Mutating an antibody Fv against a human RRM domain

The target is the RRM domain of human methenyltetrahydrofolate synthase domain-containing protein: ADVYVGNLPGDARVSDLKRALRELGSVPLRLTWQGPRRRAFLHYPDSAAAQQAVSCLQGLRLGTDTLRVALARQ

The starting Fv, numbered sequentially along each chain, is: VH: QVQLVQSGAEVKKPGSSVKVSCKASGYTFTDYLMNWVRQAPGQGLEYLGIILPKYDLTNYNEKFKGRVTITADKSTSTAYMELSSLRSEDTAVYYCARFPLPRGPNPGEKVVWGQGTMVTVSS VL: DVVMTQSPLSLPVTLGQPASISCRSSQSLLDTNGNTFLYWFQQRPGQSPRRLIYQVSNRDSGVPDRFSGSGSGTDFTLKISRVEAEDVGVYYCMQVFTLRYTFGQGTKLEIK

The two are predicted to dock like this:
Amino acid sequence: ADVYVGNLPGDARVSDLKRALRELGSVPLRLTWQGPRRRAFLHYPDSAAAQQAVSCLQGLRLGTDTLRVALARQ
Amino acid sequence: QVQLVQSGAEVKKPGSSVKVSCKASGYTFTDYLMNWVRQAPGQGLEYLGIILPKYDLTNYNEKFKGRVTITADKSTSTAYMELSSLRSEDTAVYYCARFPLPRGPNPGEKVVWGQGTMVTVSS
Amino acid sequence: DVVMTQSPLSLPVTLGQPASISCRSSQSLLDTNGNTFLYWFQQRPGQSPRRLIYQVSNRDSGVPDRFSGSGSGTDFTLKISRVEAEDVGVYYCMQVFTLRYTFGQGTKLEIK
Repeated sequence: ADVYVGNLPGDARVSDLKRALRELGSVPLRLTWQGPRRRAFLHYPDSAAAQQAVSCLQGLRLGTDTLRVALARQ
Repeated sequence: QVQLVQSGAEVKKPGSSVKVSCKASGYTFTDYLMNWVRQAPGQGLEYLGIILPKYDLTNYNEKFKGRVTITADKSTSTAYMELSSLRSEDTAVYYCARFPLPRGPNPGEKVVWGQGTMVTVSS
Repeated sequence: DVVMTQSPLSLPVTLGQPASISCRSSQSLLDTNGNTFLYWFQQRPGQSPRRLIYQVSNRDSGVPDRFSGSGSGTDFTLKISRVEAEDVGVYYCMQVFTLRYTFGQGTKLEIK
């Protein structure tokens, strides 16, 4: 199941998001980075893990931008 | 050995802003969450927000509706909390606290608190 | 946001007797890895808070074993097996399941 992360800062780096996810305990199986579109997709093993990730990451900011975090359609 | 030393007490007028500093020593500043918590006189503890300084990663209590800004200066190991549009009900002691990452490798590592900063908002 | 509700809010106890404080969360604090993200703090008069318990039942270093935590999901309990004079203060539960951490209202423990 996939989690959408939008509104990434224009200068955000995938390595920063990966490290933050690791330190927050929300490491996905795979991360698809779409920097030019200011978004990423986090792939989790099942919908329970994806739902937990949405709950844990909601409202998170990188710099001044509040990330948009939601379940992606599966 | 781990210490958090906060800036001194402040008296502010309604509508102004306050910025409280929290200087950390005795540990690797960028590896831990820095939390801000307040306590109005005779009241309970209220969470304001967190920063993980390594990534400038923050999260805030929605109650404050964007009035709180938490920042960190990695070169001086100092965290800051700024509260804008002050009201009399913002009168409180403001604490910084170093928390381990709850889902990190050492969740039992000691939580360390600053000494508190009294902010009084009066006309 | 996750609402944390404590009871009782005031707890007078005779020295040497047990004390029990309840905490309820508005949603489960159990994650998919089986860990439950509930802390207990003690604040003695005039002092900064101190964490006693992390993840429901694990005592922080230096916390006496007369303090114990239990519970699951949404219902949690802090127990003091034999209250001592130094235990006077306010006790808070706190959820750290979400990044928008929240505290219970506090339970003031007093010696009667």

All structures and binding effects here come from predicted complexes, not from measurement.

Mutant 1. The starting Fv, our first reference, receives heavy-chain p.Leu52Asp + light-chain p.Thr98Leu. Leu52 in CDR-H2 grazes target Glu23, and Thr98 in CDR-L3 grazes target Ser55. Predicted binding drops sharply, and the reference stands. The mutant cannot be placed reliably on the target. Repulsion between Asp52 and target Glu23 is a plausible cause, though Leu98 may contribute.

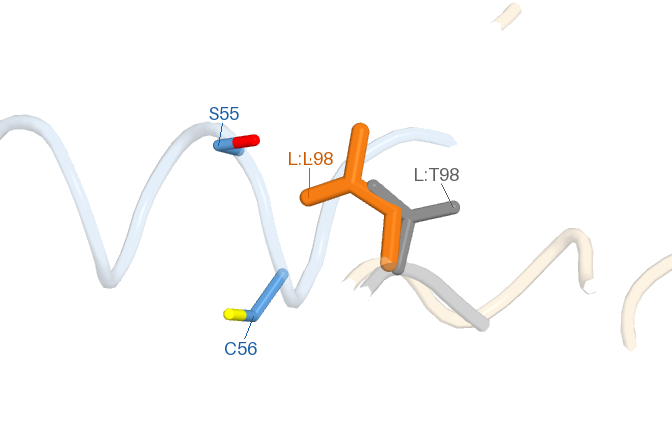
Light-chain p.Thr98Leu is overlaid on the reference pose, with the old side chain gray, the new one orange, and target Ser55 and Cys56 blue. Dashes in these pictures mark polar contacts in a single prediction; the description keeps to bonds found in a majority of the models.

Mutant 2. Heavy-chain p.Leu52Phe + p.Asn106Arg changes the leucine beside target Glu23 and a CDR-H3 residue without lasting target contact. Set against the reference, modelled binding is superior, and both mutations carry forward. Phe52 packs against target Glu23 and Leu24, while Arg106 finds no stable partner. The larger ring probably fills space that leucine leaves open, although the two mutations are not tested separately.

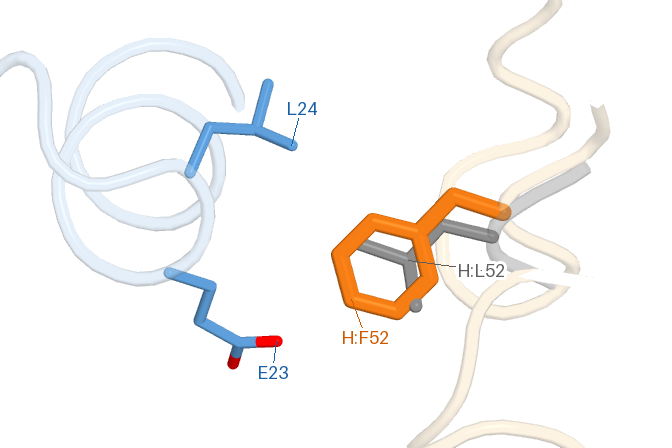
Heavy-chain p.Leu52Phe is shown with target Glu23 and Leu24.

Mutant 3. Consider heavy-chain p.Tyr55Phe + light-chain p.Leu99Phe. Tyr55 in CDR-H2 lies along target Asp16, Arg19, Ala20 and Glu23, hydrogen-bonding to the last; Leu99 in CDR-L3 meets target Leu24 and Cys56. Checked in silico, this looks like a wash, so the reference stays. Phe55 loses target Asp16 and the hydrogen bond, and Phe99 keeps only target Leu24. New packing may compensate: heavy-chain Lys54 and Asn59 against target Glu23 and Gly59, respectively, and light-chain Phe97 against target Gln52.

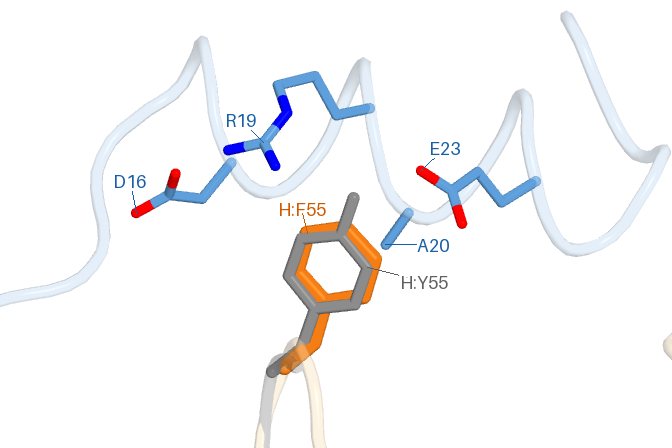
Heavy-chain p.Tyr55Phe is shown with target Asp16, Arg19, Ala20 and Glu23.

Mutant 4. Heavy-chain p.Phe52Met + p.Asp56Glu replaces the ring on target Glu23 and Leu24 and a CDR-H2 residue whose backbone hydrogen-bonds to that of target Gly63. Predicted binding drops, and neither mutation is kept. Met52 holds only target Leu24, and Glu56 merely skims target Arg61, Leu62 and Gly63. These flexible side chains may support the packing and backbone pairing less well.

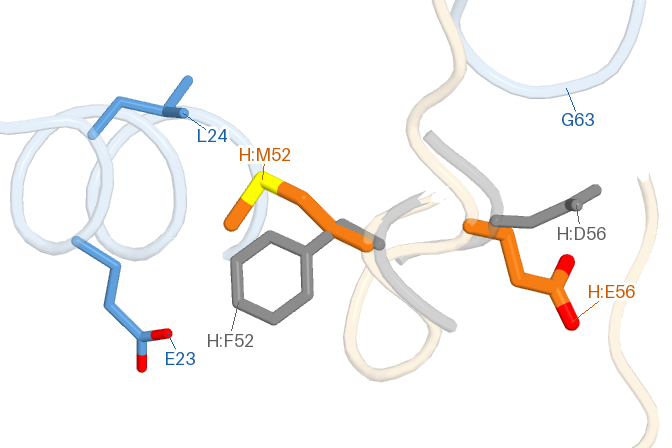
Heavy-chain p.Phe52Met + p.Asp56Glu is shown with target Glu23, Leu24 and Gly63.

Mutant 5. Take heavy-chain p.Leu57Arg + light-chain p.Phe97Asp + light-chain p.Arg100Tyr. Leu57 in CDR-H2 rests on target Leu60 and Leu62. In CDR-L3, Phe97 brushes target Gln52, Ser55 and Cys56, and Arg100 brushes target Gln58 and Gly59. Modelled binding is far inferior to that of the reference, which stays. No dependable pose emerges. Putting a charge against two target leucines is probably costly, but any of the three mutations could contribute.

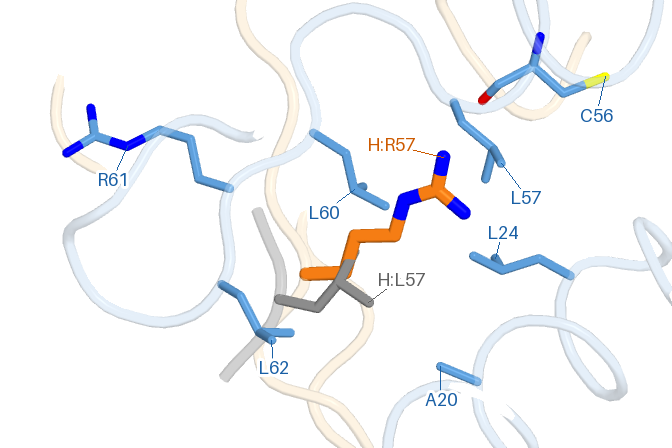
Heavy-chain p.Leu57Arg is overlaid on the reference pose, among target residues including Leu24, Leu60 and Leu62.

Mutant 6. The mutations are heavy-chain p.Phe52Ile + heavy-chain p.Leu101Pro + light-chain p.Phe97Tyr. Phe52 covers target Glu23 and Leu24, Leu101 in CDR-H3 also meets Glu23, and Phe97 skims target Gln52, Ser55 and Cys56. In silico, this looks like a large downgrade, and it is discarded. The pose is too uncertain to read. Branched isoleucine and backbone-restricting proline may together undo the packing around target Glu23.

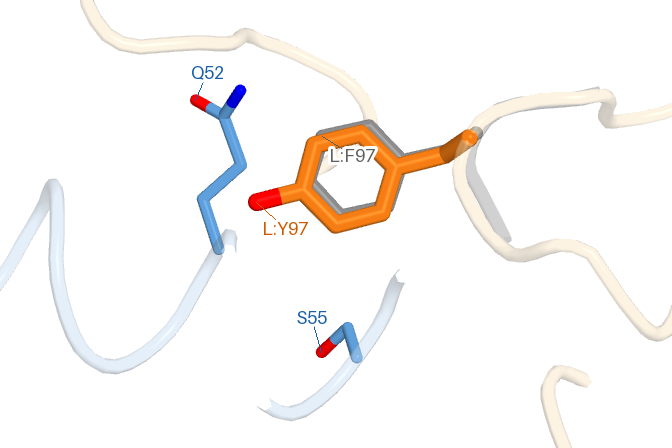
Light-chain p.Phe97Tyr is shown with target Gln52 and Ser55.

Mutant 7. Heavy-chain p.Pro105Lys + light-chain p.Asn35Lys + light-chain p.Val56Ala alters CDR-H3, CDR-L1 and CDR-L2, respectively, at positions with no persistent target contact. Predicted binding rises, and all three mutations join the reference. The new residues make no lasting contact either, so contacts do not explain the gain. Altered loop shape or added positive charge might act indirectly.

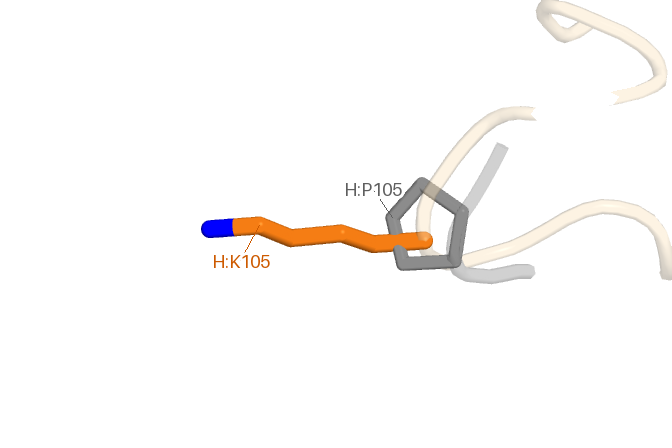
Heavy-chain p.Pro105Lys is shown, with no target residue near enough to draw.

Mutant 8. Consider heavy-chain p.Phe52Arg + heavy-chain p.Asp56Gly + light-chain p.Asp31Asn. Phe52 sits on target Glu23 and Leu24, Asp56 pairs with the backbone of target Gly63, and Asp31 in CDR-L1 leans on target Gln52. Against the reference, computed binding is far weaker, and the set is dropped. No reliable placement is found. Although arginine could complement target Glu23, it may suit neighbouring Leu24 poorly, and glycine may loosen the paired backbone.

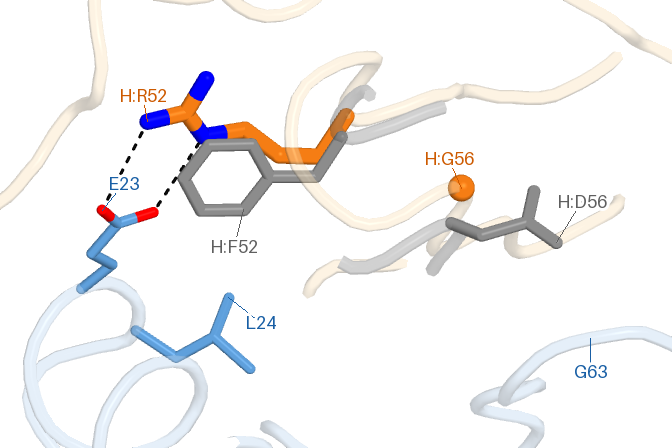
Heavy-chain p.Phe52Arg + p.Asp56Gly is shown with target Glu23, Leu24 and Gly63.

Mutant 9. Heavy-chain p.Thr58Trp + p.Arg103Gln changes a CDR-H2 residue paired backbone to backbone with target Arg61 and a CDR-H3 residue lying on target Leu24 and Gly25. The prediction is a large downgrade, so the reference holds. Trp58 loses the pairing and only grazes target Gln58, while Gln103 keeps just target Gly25. Heavy-chain Tyr55 and Leu57 release target Asp16 and Leu62, and heavy-chain Asn59 loses its hydrogen bond to target Gln58. These spreading losses suggest that the bulky indole displaces CDR-H2.

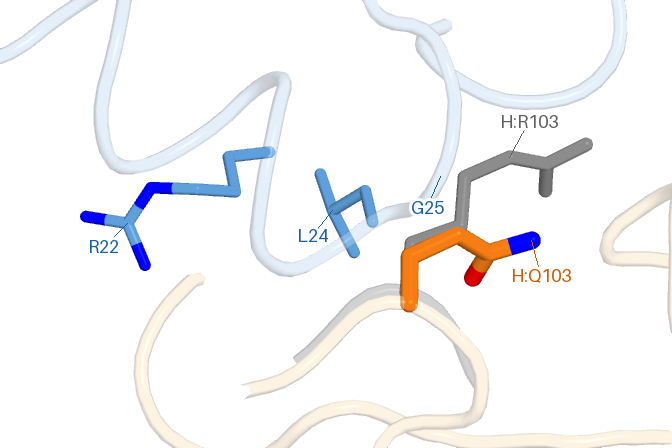
Heavy-chain p.Arg103Gln is shown with target Arg22, Leu24 and Gly25, with the reference overlaid on the mutant pose.

Mutant 10. Take heavy-chain p.Tyr55Lys + light-chain p.Gln27Asn. Tyr55 spans the target helix from Asp16 to Glu23, and Gln27 in CDR-L1 just reaches target Ser55. Predicted binding falls steeply, and neither mutation is retained. The complex has no trustworthy pose. Since phenylalanine appears tolerated at heavy-chain position 55, a broad ring probably matters more here than a charge matching the target's acidic residues.

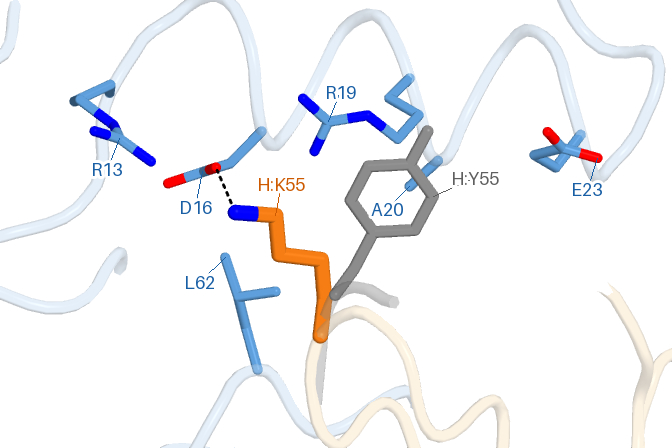
Heavy-chain p.Tyr55Lys is shown with target residues including Asp16, Arg19, Ala20 and Glu23.

Mutant 11. The heavy chain receives p.Leu57Ala + p.Thr58Lys + p.Gly108Pro. Leu57 contacts target Leu60 and Leu62, Thr58 pairs with the backbone of target Arg61, and Gly108 in CDR-H3 has no regular target partner. Compared with the reference, modelled binding is much poorer, so nothing carries forward. The placement is uncertain. Alanine is probably too short to reach the target leucines, and the other mutations may distort their loops.

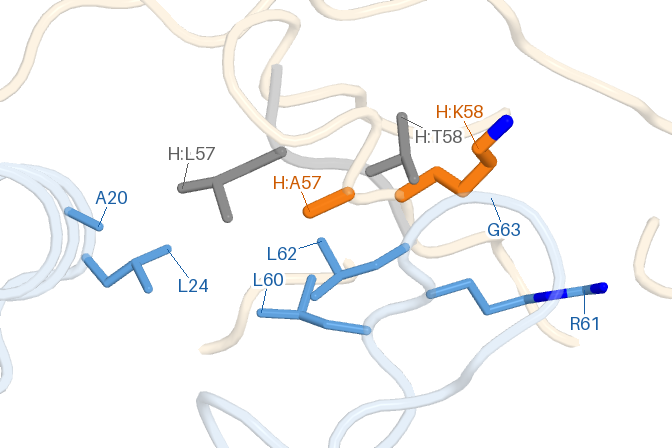
Heavy-chain p.Leu57Ala + p.Thr58Lys is shown with target residues including Leu60, Arg61 and Leu62.

Mutant 12. Light-chain p.Phe97Leu + p.Arg100Lys alters two glancing contacts: Phe97 with target Gln52, Ser55 and Cys56, and Arg100 with target Gln58 and Gly59. Checked in silico, this looks like a downgrade, and it is set aside. Leu97 makes no lasting contact, Lys100 brushes only target Gln58, and light-chain Leu99 comes off target Leu24. Even conservative changes at the rim may matter by repositioning a neighbour.

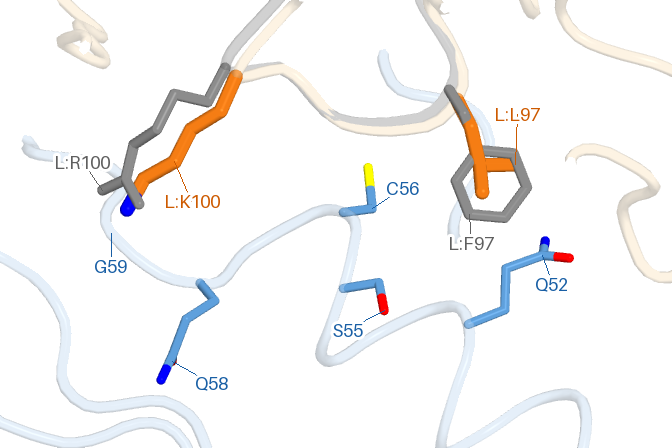
Light-chain p.Phe97Leu + p.Arg100Lys is shown with target Gln52, Ser55, Cys56, Gln58 and Gly59.

Mutant 13. Consider heavy-chain p.Asp56Tyr + heavy-chain p.Leu101His + light-chain p.Phe97Ile. Asp56 pairs with target Gly63, Leu101 meets target Glu23, and Phe97 skims target Gln52, Ser55 and Cys56. Predicted binding drops sharply, leaving the reference unchanged. His101 packs against target Glu23 and Leu24 and hydrogen-bonds to the Glu23 backbone, while heavy-chain Tyr60 gains a hydrogen bond to target Arg61. However, Tyr56 loses the backbone pairing, Ile97 only grazes target Gln52, and heavy-chain Phe52 leaves target Leu24. The new hydrogen bonds apparently cannot offset these losses.

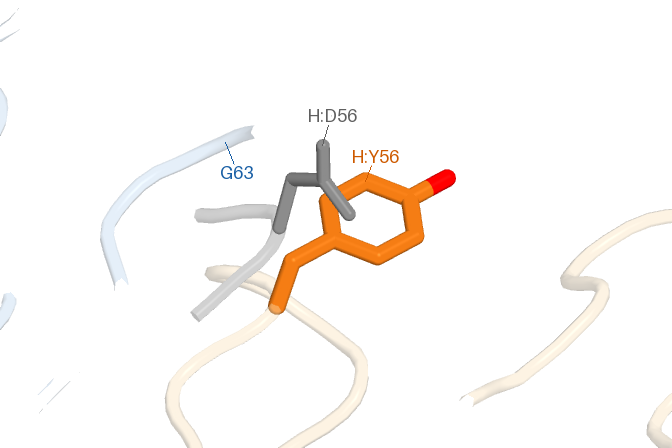
Heavy-chain p.Asp56Tyr is shown with target Gly63.

Mutant 14. The mutations are heavy-chain p.Phe52Leu + light-chain p.Thr98Asn + light-chain p.Arg100Pro. Phe52 covers target Glu23 and Leu24, Thr98 grazes target Ser55, and Arg100 grazes target Gln58 and Gly59. Set against the reference, computed binding is far inferior, and the mutant is dropped. Asn98 packs against target Ser55, but Leu52 hardly reaches target Glu23 and Pro100 has no stable contact. Heavy-chain Asn59 switches its hydrogen bond from target Gln58 to Gly59, heavy-chain Arg103 trades target Gly25 for Cys56, and heavy-chain Tyr55 loses target Asp16. This fits a preference for the ring at heavy-chain position 52, though proline may also reshape CDR-L3.

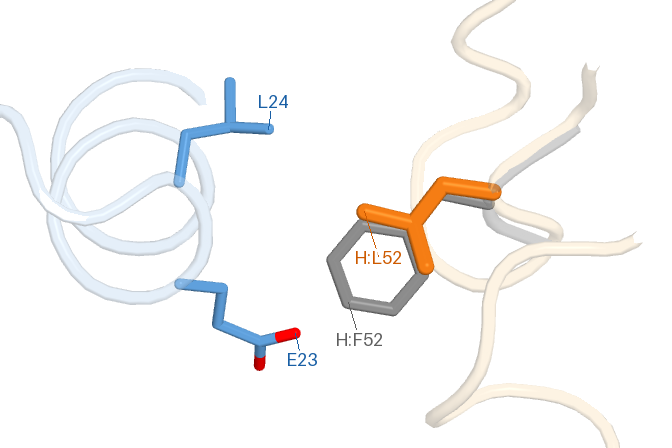
Heavy-chain p.Phe52Leu is shown with target Glu23 and Leu24.

Mutant 15. Take heavy-chain p.Leu101Arg + heavy-chain p.Arg103Ile + light-chain p.Thr98Tyr. Leu101 rests on target Glu23, Arg103 lies on target Leu24 and Gly25, and Thr98 brushes target Ser55. In silico, this looks like a large downgrade, so the reference remains. Without a credible pose, the cause is unclear. Swapping charged and nonpolar positions may spoil the fit of CDR-H3 over the end of the target helix.

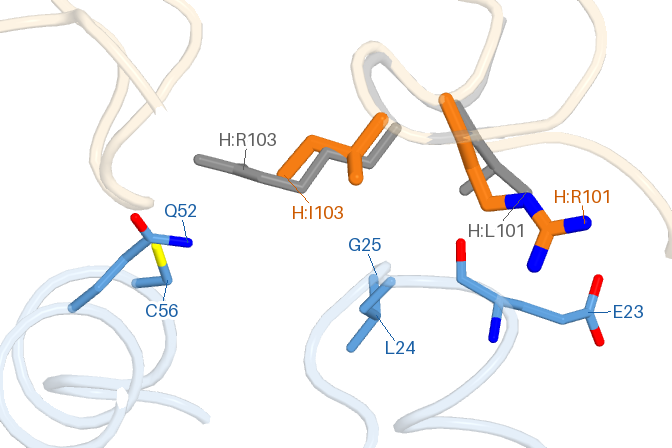
Heavy-chain p.Leu101Arg + p.Arg103Ile is overlaid on the reference pose, near target residues including Glu23, Leu24 and Gly25.

Mutant 16. Heavy-chain p.Leu57Val + light-chain p.Asp31Asn changes the leucine on target Leu60 and Leu62 and the aspartate on target Gln52. Predicted binding falls steeply, and neither mutation is kept. The pose shifts: Val57 meets target Leu24 and Leu60, and Asn31 loses steady contact. Heavy-chain Tyr55 leaves target Asp16 and Arg19 for Leu60, Leu62 and the Arg61 backbone, while heavy-chain Phe52 loses target Glu23. A shorter side chain, a lost charge or both may let the Fv slide.

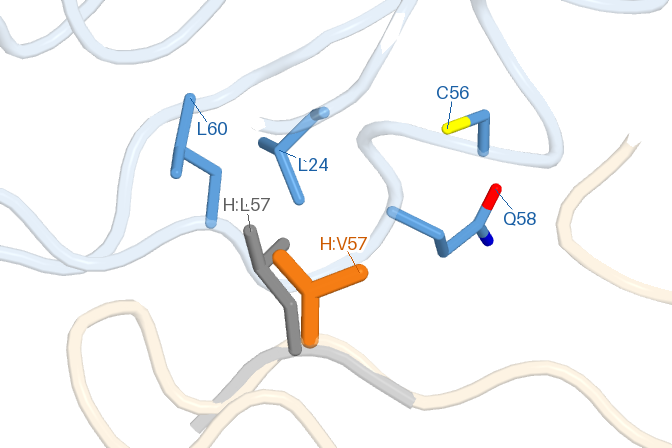
Heavy-chain p.Leu57Val is shown with target Leu24, Cys56, Gln58 and Leu60, with the reference overlaid on the mutant pose.

The best design is mutant 7, carrying heavy-chain p.Leu52Phe + p.Pro105Lys + p.Asn106Arg and light-chain p.Asn35Lys + p.Val56Ala. Its predicted binding is far better than that of the starting Fv, and its interface is modelled with moderate confidence.

Its sequence is: VH: QVQLVQSGAEVKKPGSSVKVSCKASGYTFTDYLMNWVRQAPGQGLEYLGIIFPKYDLTNYNEKFKGRVTITADKSTSTAYMELSSLRSEDTAVYYCARFPLPRGKRPGEKVVWGQGTMVTVSS VL: DVVMTQSPLSLPVTLGQPASISCRSSQSLLDTNGKTFLYWFQQRPGQSPRRLIYQASNRDSGVPDRFSGSGSGTDFTLKISRVEAEDVGVYYCMQVFTLRYTFGQGTKLEIK

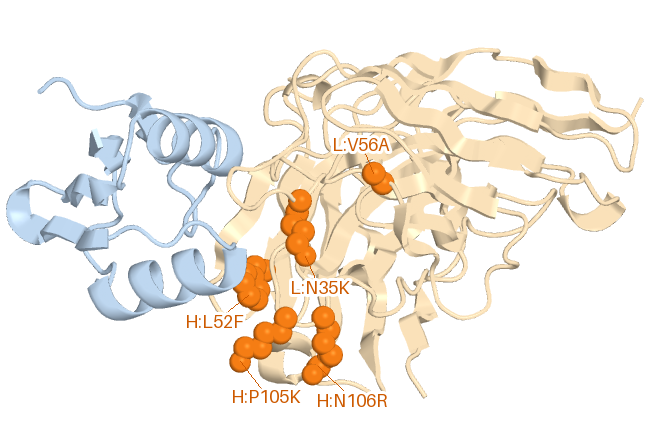
The final complex shows the target in pale blue and the Fv in pale orange, with side chains that differ from the start as orange spheres.

For this target, the predictions favor an interface led by CDR-H2. Against the target helix from Asp16 to Leu24, they favor aromatic rings at heavy-chain positions 52 and 55, with heavy-chain Lys54 forming a salt bridge to target Glu23. Along the target loop, they favor heavy-chain Leu57 on target Leu60 and Leu62, flanked by heavy-chain Asp56 and Thr58, whose backbones pair with target Gly63 and Arg61. Heavy-chain Asn59 and Tyr60 extend this edge.

Support comes from nonpolar Leu101 and long Arg103 in the heavy chain, over target Glu23 to Gly25. In the light chain, small polar Asp31 and Thr32 meet target Gln52, and hydrophobic Leu99 meets target Leu24 and Leu60, perhaps steadied by light-chain Phe97 and Arg100.

The predictions disfavor charge at heavy-chain positions 52, 55 and 57, a shorter side chain at 57, bulky rings at 56 and 58, and new prolines in either CDR3. Mutations outside the contact surface are worth exploring. Because every mutant combines changes, each single-position preference remains an inference.